Q: The target is a DUF1653-like domain protein from an unclassified Caudoviricetes phage: MAGFNMHKPFADNVEREFKLVTSPEKLKMLLETLQHLHDSEFALDDQLEVVESLLVQTQTMCNTIVQGVWEHSKKGTQYLVTKVGRDADDLTMKVYYTDLTTGQAWDRPCHEWLEYVQVYDAQVPRFQLIHAHTVQSSIK

The starting binder is an antibody Fv: VH: EVQLQQSGAELVKPGASVKISCKASGYTFTIYIINWVKQSRGKSLEWIGYINSGDGSTNYNQRFKGKATLTVDKSSSTAYIQLNSLTSEDSAVYYCARGPGIRTQYFAYWGQGTSVTVSS VL: DIVMTQTTSSLSASLGDRVTISCRASQDIDDELNWYQQKPDGTVKLLLYYTDDLASGVPSRFSGSGSGTDYSLTISNLEPEDIATYYCQQTVRLPFTFGGGTKLEIK

Modelled complex:
Amino acid sequence: MAGFNMHKPFADNVEREFKLVTSPEKLKMLLETLQHLHDSEFALDDQLEVVESLLVQTQTMCNTIVQGVWEHSKKGTQYLVTKVGRDADDLTMKVYYTDLTTGQAWDRPCHEWLEYVQVYDAQVPRFQLIHAHTVQSSIK
Amino acid sequence: EVQLQQSGAELVKPGASVKISCKASGYTFTIYIINWVKQSRGKSLEWIGYINSGDGSTNYNQRFKGKATLTVDKSSSTAYIQLNSLTSEDSAVYYCARGPGIRTQYFAYWGQGTSVTVSS
Amino acid sequence: DIVMTQTTSSLSASLGDRVTISCRASQDIDDELNWYQQKPDGTVKLLLYYTDDLASGVPSRFSGSGSGTDYSLTISNLEPEDIATYYCQQTVRLPFTFGGGTKLEIK
């Protein structure tokens, strides 16, 4: 399992990523099980498979953040998303983007990008896709 | 470039209905929300409600439920407000408005207003 | 409904003055407060959004401040074109509500 280290505490961002794809109750049970197995010196192979599955699921969810122009639902400011990738050091999925008002490049954790906010009478994604950069027009 | 052009002033009798149009241009009509605002003479602005120009979904200020009906015609990029069972309290200027973004709750673009006068 | 109160309904000031218009909410609106200018001909223009963010094309002599329930709009170096009525609006909760307006006259 790439990048995972059982003797480091989970980064807060990775734990928040897991909450995108599993319930808080299931995550709590996983973490308690990992601690119990660690304390008893048993092998953790089954639980590492669960962790690897969660990493894959979160990466798949975060890869729905396509390249293109996105808009902050509350502020109306626009951003060009250029790529999404996992940080090799802390395992955080990050979205990389340019603020179209200022021209500055930024990044943030994908779970923050995928959050919902209250707008009018609905919960909507914090960032809404305005215009995707289609891969077909770029490739063919 | 974004423009909201409203229909002209209306003089109507009590009990009648009126339909005000708001024709949009300079942007993709179907991805934005249109809000409607009422201003009675010498008074503040009142939010009537919104309509999503894409799916036609609406939300109304409780004070205007049964009074106002919001609709859109996607083919003509036009939003409408219909006011029913008119009384003198409905005499006002009615505005359509749009945010700078597709979901934004503040209004960067305004129609010129449509005056409705209800007189016997 | 959240009640928005502009206690000053009319204000008179001289060209070049600094003017502050107050707006109070009946409950915390979490900085979701916007300001609009309505000219005498009825045209409405967004000045500020989210308390202190300046709308596109609005001169920097307009500024906003506040938090919680208390907000203000400041116009520095008053110009003749600033003759208008100014409205605050909260957008934290439906129905969106406006203040009663403050009419600014330059004399």

Where do they meet?

A: Numbering sequentially along each chain, the site spans the target's Glu71 to Gln78, Val119 to Asp121, Val124, Gln128 and Ile130. Its loop residues Tyr120 and Asp121 meet both antibody chains, while Lys74 and Lys75, on another loop, pair with light-chain Glu32 and Asp53. All structures here are computed, so every binding effect is a prediction rather than a measurement. Each variant is compared with the reference, the best design so far.

Q: Do heavy-chain Asn35 to Phe and light-chain Tyr50 to Glu improve or worsen binding?

A: They are predicted to worsen it greatly. In the reference, Asn35 of CDR-H1 hydrogen-bonds to the target's Tyr120, and Tyr50 of CDR-L2 rests against its Lys75. The variant has no reliable pose. Phe cannot make that hydrogen bond and may crowd Tyr120, but either substitution could be responsible.

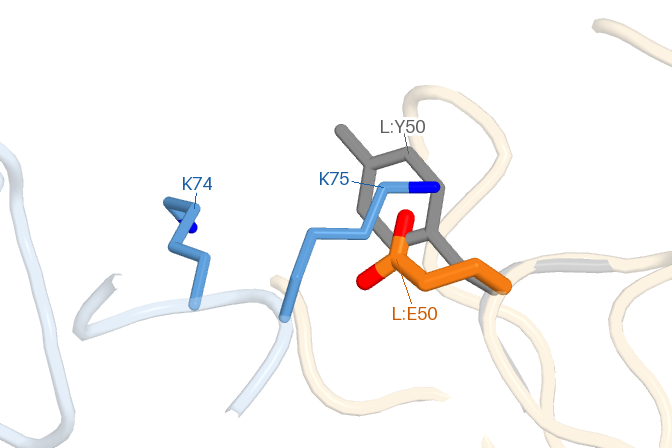
Light-chain Tyr50 to Glu is overlaid on the reference pose near target Lys74 and Lys75, with the old side chain gray, the new one orange and target residues blue. Dashes in these pictures mark polar contacts in a single prediction; a bond that most other predictions lack is treated as absent in the text.

Q: What is the impact of heavy-chain Asn35 to Ser with heavy-chain Thr104 to Asn?

A: Predicted binding strength falls sharply. Both original residues hydrogen-bond to the target's Tyr120, Thr104 of CDR-H3 through its backbone. Ser may be too short to replace Asn35, though with two substitutions and no dependable pose the cause is uncertain.

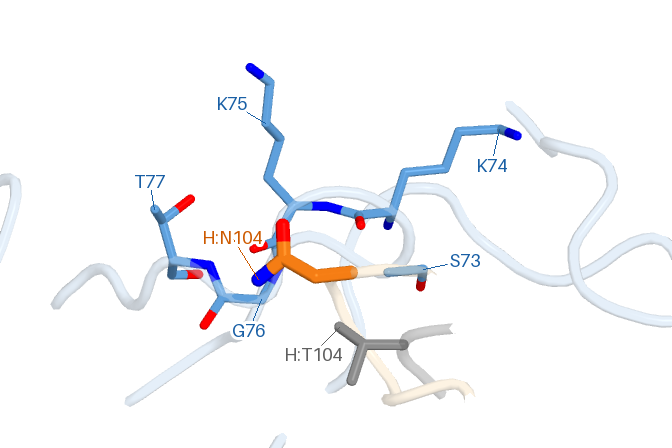
Heavy-chain Thr104 to Asn is overlaid on the reference pose beside target Ser73 to Thr77.

Q: How would you categorise heavy-chain Tyr50 to His with light-chain Tyr49 to Glu?

A: As strongly affinity-reducing in the prediction. Heavy-chain Tyr50, in CDR-H2, lies against the target's Tyr120 and Asp121 and hydrogen-bonds to the latter, while framework Tyr49 only grazes target Lys75. No convincing complex emerges. His may lack the reach of Tyr, or the new framework charge may unsettle nearby loops.

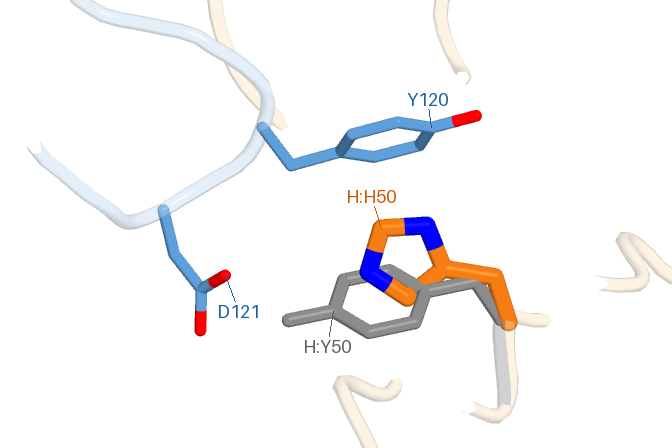
Heavy-chain Tyr50 to His is overlaid on the reference pose near target Tyr120 and Asp121.

Q: Does heavy-chain Gln105 to Trp make the binder stick better?

A: No, modelled binding is much worse. Gln105, in CDR-H3, fits against the target's Val119 and Tyr120 and hydrogen-bonds to the Tyr120 backbone. Trp yields no trustworthy pose, plausibly because its rigid rings cannot reproduce the fit and bonding of a slender amide.

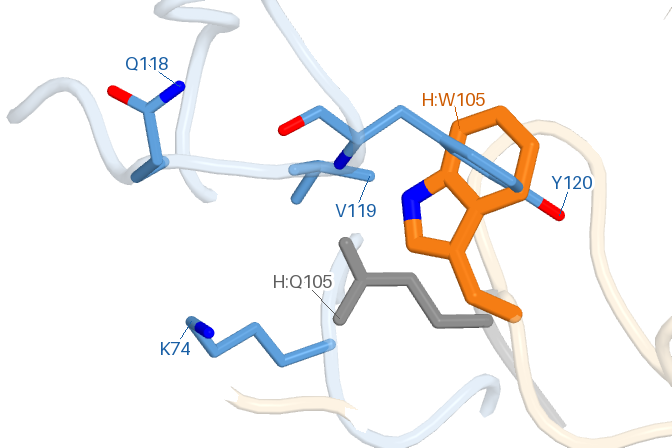
Heavy-chain Gln105 to Trp is overlaid on the reference pose near target Lys74, Gln118, Val119 and Tyr120.

Q: What do heavy-chain Tyr106 to Ser and light-chain Tyr50 to Asn do to complex formation?

A: They are predicted to leave it about the same. Both tyrosines touch the target's Lys75, and Tyr106 of CDR-H3 hydrogen-bonds to its backbone. Ser106 makes no lasting contact, and Asn50 only brushes the target lysines. Light-chain Asp53 loses its salt bridge, and heavy-chain Ile102 and Arg103 lose contact with target Gln128 and Ser73 respectively. These losses do not explain the neutral result, but suggest this edge is forgiving. The reference stays.

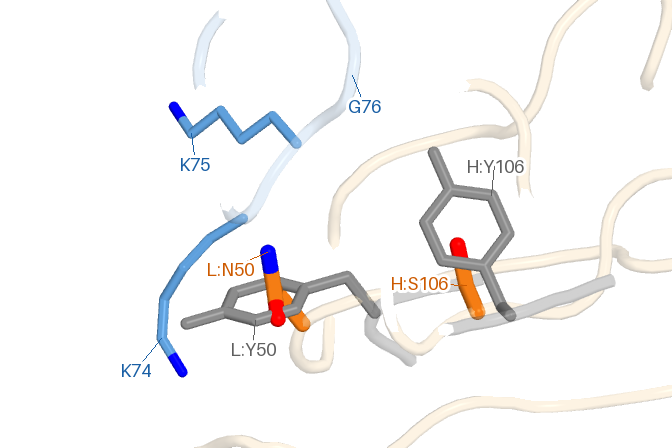
Light-chain Tyr50 to Asn and heavy-chain Tyr106 to Ser are shown with target Lys74, Lys75 and Gly76.

Q: Is binding better or worse with heavy-chain Thr104 to Val and light-chain Leu94 to Ser?

A: Far worse, by prediction, and the pose is unresolved. Leu94, in CDR-L3, covers the target's Tyr120 and Asp121, and Ser offers much less nonpolar surface. Val could keep the backbone hydrogen bond to Tyr120 but lacks the hydroxyl of Thr104. Either loss might matter.

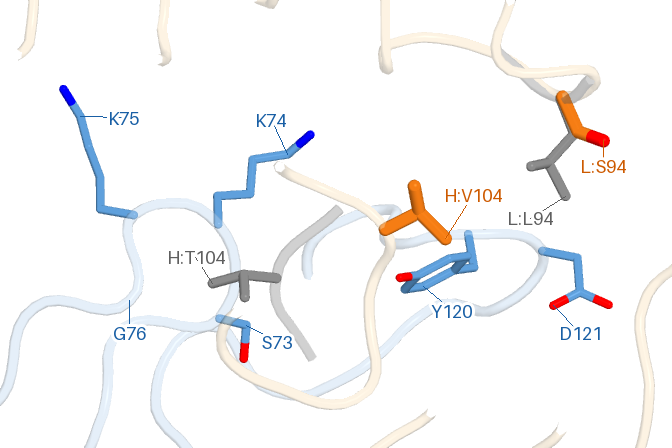
Heavy-chain Thr104 to Val and light-chain Leu94 to Ser are overlaid on the reference pose near target Ser73 to Gly76, Tyr120 and Asp121.

Q: How does light-chain Phe96 to Tyr affect binding strength?

A: It is expected to drop steeply. Phe96, in CDR-L3, presses against the target's Tyr120, whereas Tyr gives no credible pose. The only addition is a hydroxyl, which may find neither room nor a bonding partner there.

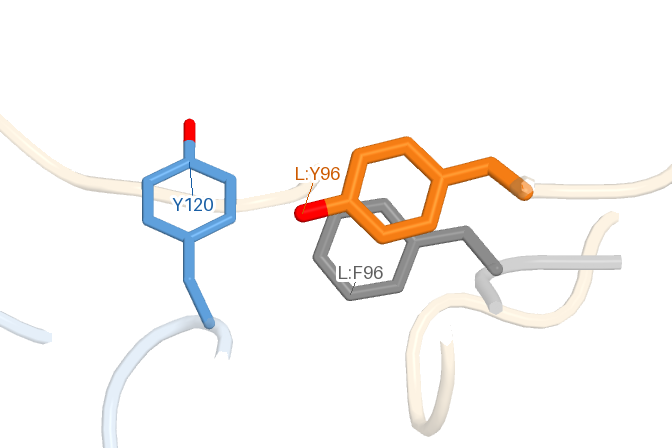
Light-chain Phe96 to Tyr is shown with target Tyr120.

Q: Which category fits light-chain Glu32 to Lys with light-chain Tyr50 to Phe?

A: Affinity-reducing, by a large predicted margin. Glu32, in CDR-L1, forms a salt bridge with the target's Lys74, so Lys would bring like charges together. Phe keeps the ring that meets target Lys75. Repulsion is the likelier explanation, but it is not isolated, and the pose is uncertain.

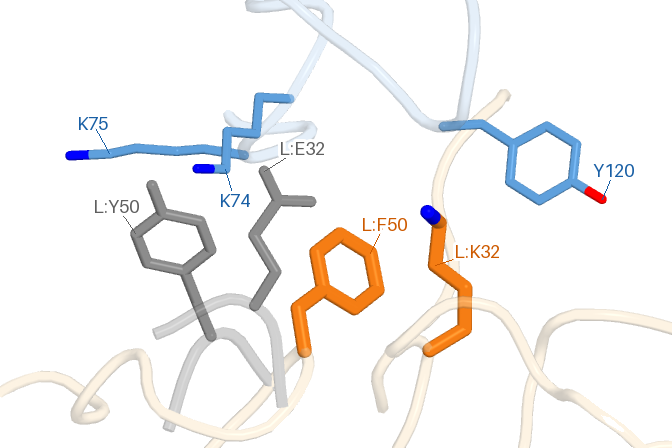
Light-chain Tyr50 to Phe and Glu32 to Lys are shown with target Lys74, Lys75 and Tyr120.

Q: Do light-chain Leu94 to Ile and light-chain Phe96 to Tyr help the binder hold on?

A: No, computed binding is much weaker, with no settled pose. Both original residues flank the target's Tyr120. Tyr96 alone already produces this outcome, so all we learn about Ile94 is that it does not rescue it.

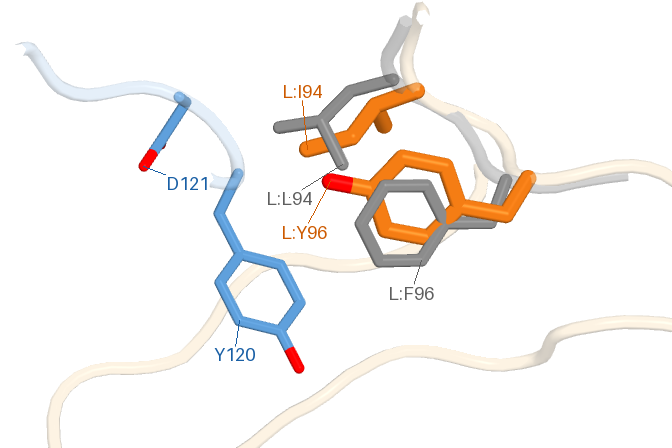
Light-chain Leu94 to Ile and Phe96 to Tyr are shown with target Tyr120 and Asp121.

Q: What is the outlook for complex formation with heavy-chain Thr104 to Ser?

A: It is predicted to be essentially unaffected. Ser keeps the backbone hydrogen bond to the target's Tyr120, although heavy-chain Ile102 loses contact with target Gln128. The methyl group of Thr seems dispensable. The reference is unchanged.

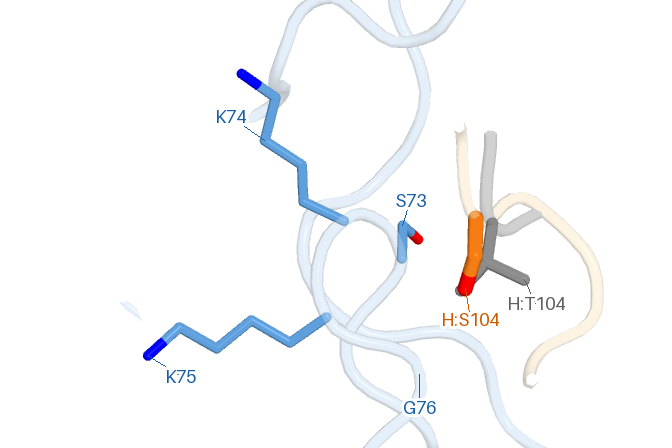
Heavy-chain Thr104 to Ser is shown with target Ser73 to Gly76.

Q: Do heavy-chain Gln105 to Val and light-chain Tyr50 to Leu improve or worsen binding?

A: They worsen it considerably in the model, leaving no reliable pose. Val lacks the length and amide that Gln105 brings to the target's Val119 and Tyr120, and Leu removes the ring beside target Lys75. Since an earlier variant tolerates losing that ring, position 105 is the stronger suspect.

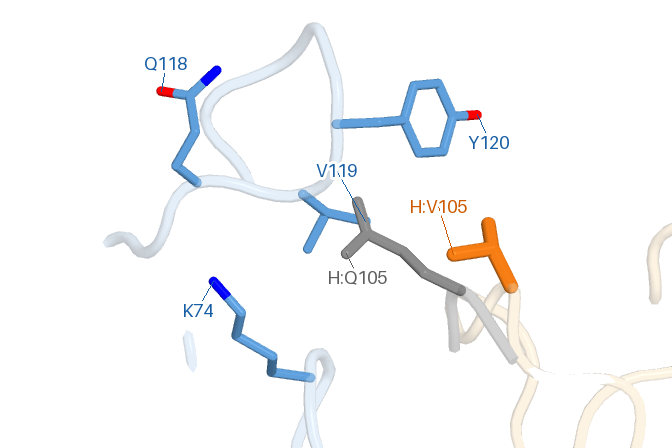
Heavy-chain Gln105 to Val is shown with target Lys74, Gln118, Val119 and Tyr120.

Q: What is the impact of heavy-chain Ile31 to Asp with heavy-chain Ile102 to Arg?

A: Predicted binding strength increases, and this variant becomes the reference. At position 102 in CDR-H3, Arg keeps the backbone hydrogen bond to the target's Glu71 and the contact with Ile130. It gives up Gln128, but lies along Glu71 and forms a salt bridge with it. That charge pairing plausibly explains the gain. Position 31, in CDR-H1, has no consistent target contact before or after, though an indirect contribution remains possible.

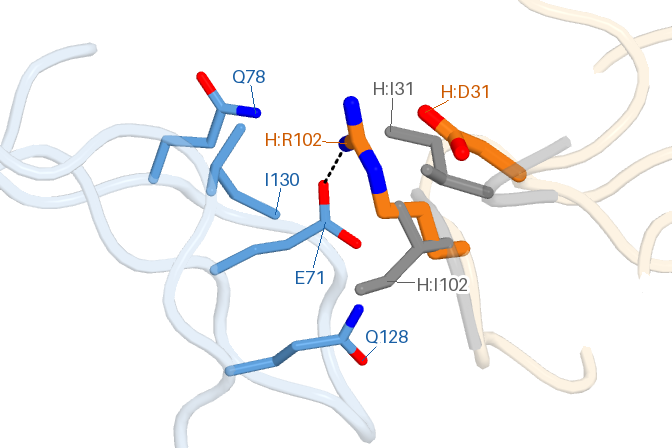
Heavy-chain Ile102 to Arg and Ile31 to Asp are shown with target Glu71, Gln78, Gln128 and Ile130.

Q: How would you categorise heavy-chain Tyr106 to His?

A: As affinity-enhancing in the prediction, so it joins Asp31 and Arg102 in the reference. His still leans on the target's Lys75 but lacks the hydrogen bond to its backbone. A smaller ring may sit more comfortably, though the contacts do not account for the gain.

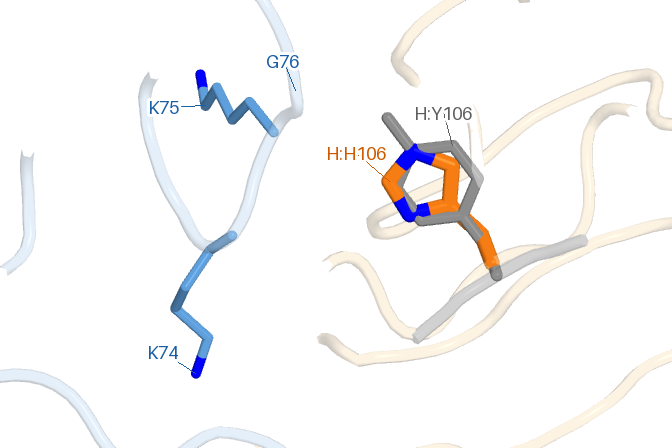
Heavy-chain Tyr106 to His is shown with target Lys74, Lys75 and Gly76.

Q: Does the binder stick better with heavy-chain Tyr50 to Lys and heavy-chain Arg102 to Asn?

A: No, predicted binding is far poorer, and no clear pose appears. Lys might pair with the target's Asp121, but sacrifices the ring against Tyr120. Asn cannot form the salt bridge to target Glu71. Their separate effects are unknown.

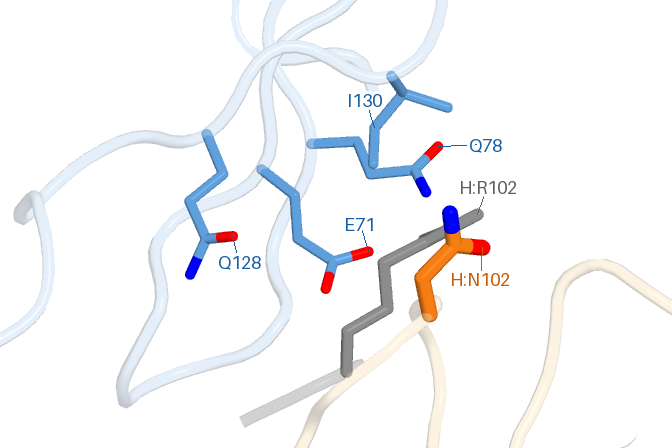
Heavy-chain Arg102 to Asn is shown with target Glu71, Gln78, Gln128 and Ile130.

Q: What does heavy-chain Arg103 to Pro do to complex formation?

A: It is predicted to be strongly disfavoured. Arg103 touches the target's Ser73, and the Pro variant has no dependable pose. Pro restricts the backbone, so it may distort CDR-H3 between residues 102 and 104, which both use their backbones to bond to the target.

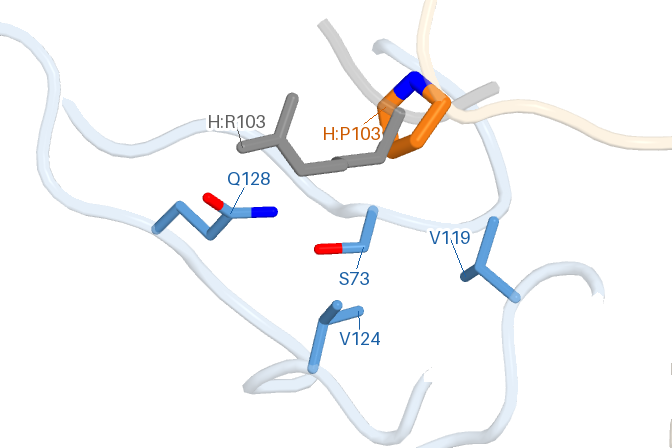
Heavy-chain Arg103 to Pro is shown with target Ser73, Val119, Val124 and Gln128.

Q: Is binding better or worse with heavy-chain Gln105 to Leu?

A: Much worse, according to the model. Leu still touches the target's Tyr120, but loses the hydrogen bond to its backbone and the contact with Val119. Heavy-chain Tyr50 and light-chain Leu94 also stop packing against target Asp121. Together with Trp and Val, this suggests that hydrophobic bulk cannot replace the amide.

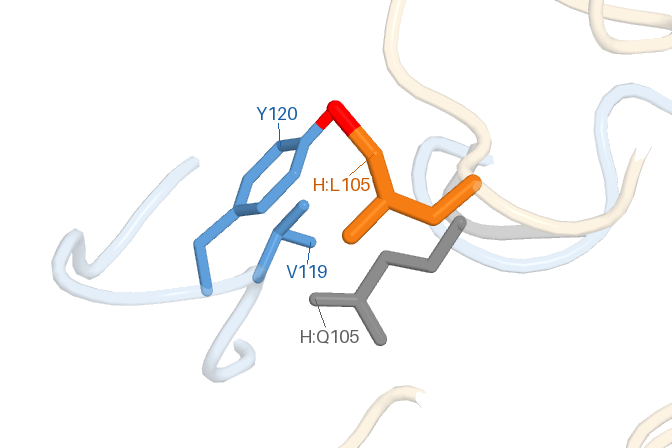
Heavy-chain Gln105 to Leu is shown with target Val119 and Tyr120.

Q: Which design is best overall?

A: The one carrying heavy-chain Ile31 to Asp, Ile102 to Arg and Tyr106 to His. Its predicted binding is far better than the starting design's, with moderate confidence in the interface.

Its sequence is: VH: EVQLQQSGAELVKPGASVKISCKASGYTFTDYIINWVKQSRGKSLEWIGYINSGDGSTNYNQRFKGKATLTVDKSSSTAYIQLNSLTSEDSAVYYCARGPGRRTQHFAYWGQGTSVTVSS VL: DIVMTQTTSSLSASLGDRVTISCRASQDIDDELNWYQQKPDGTVKLLLYYTDDLASGVPSRFSGSGSGTDYSLTISNLEPEDIATYYCQQTVRLPFTFGGGTKLEIK

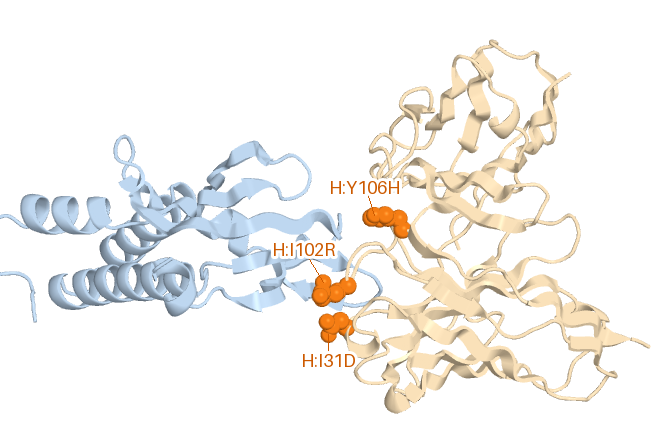
The final complex shows the target in pale blue, the binder in pale orange and the substituted side chains as orange spheres.

Q: What does this target want from a binder?

A: The predictions favour a close fit around the target's Tyr120 and Asp121. Heavy-chain Ile33 and Tyr50 and light-chain Leu94 and Phe96 supply nonpolar surface, while heavy-chain Asn35, Tyr50, Asn59 and Gln105 supply hydrogen bonds. Heavy-chain position 104 bonds through its backbone and accepts Thr or Ser.

Around that core, they favour complementary charges: heavy-chain Arg102 for target Glu71, and light-chain Glu32 and Asp53 for target Lys74 and Lys75. The Lys75 edge appears more adaptable, with His preferred to Tyr at heavy-chain 106.

The clearest things to avoid are hydrophobic replacements for heavy-chain Gln105, a hydroxyl on light-chain Phe96 and Pro at heavy-chain 103. Replacing heavy-chain Asn35 or Tyr50, or making light-chain 32 positive, also looks risky, though that evidence comes only from paired substitutions.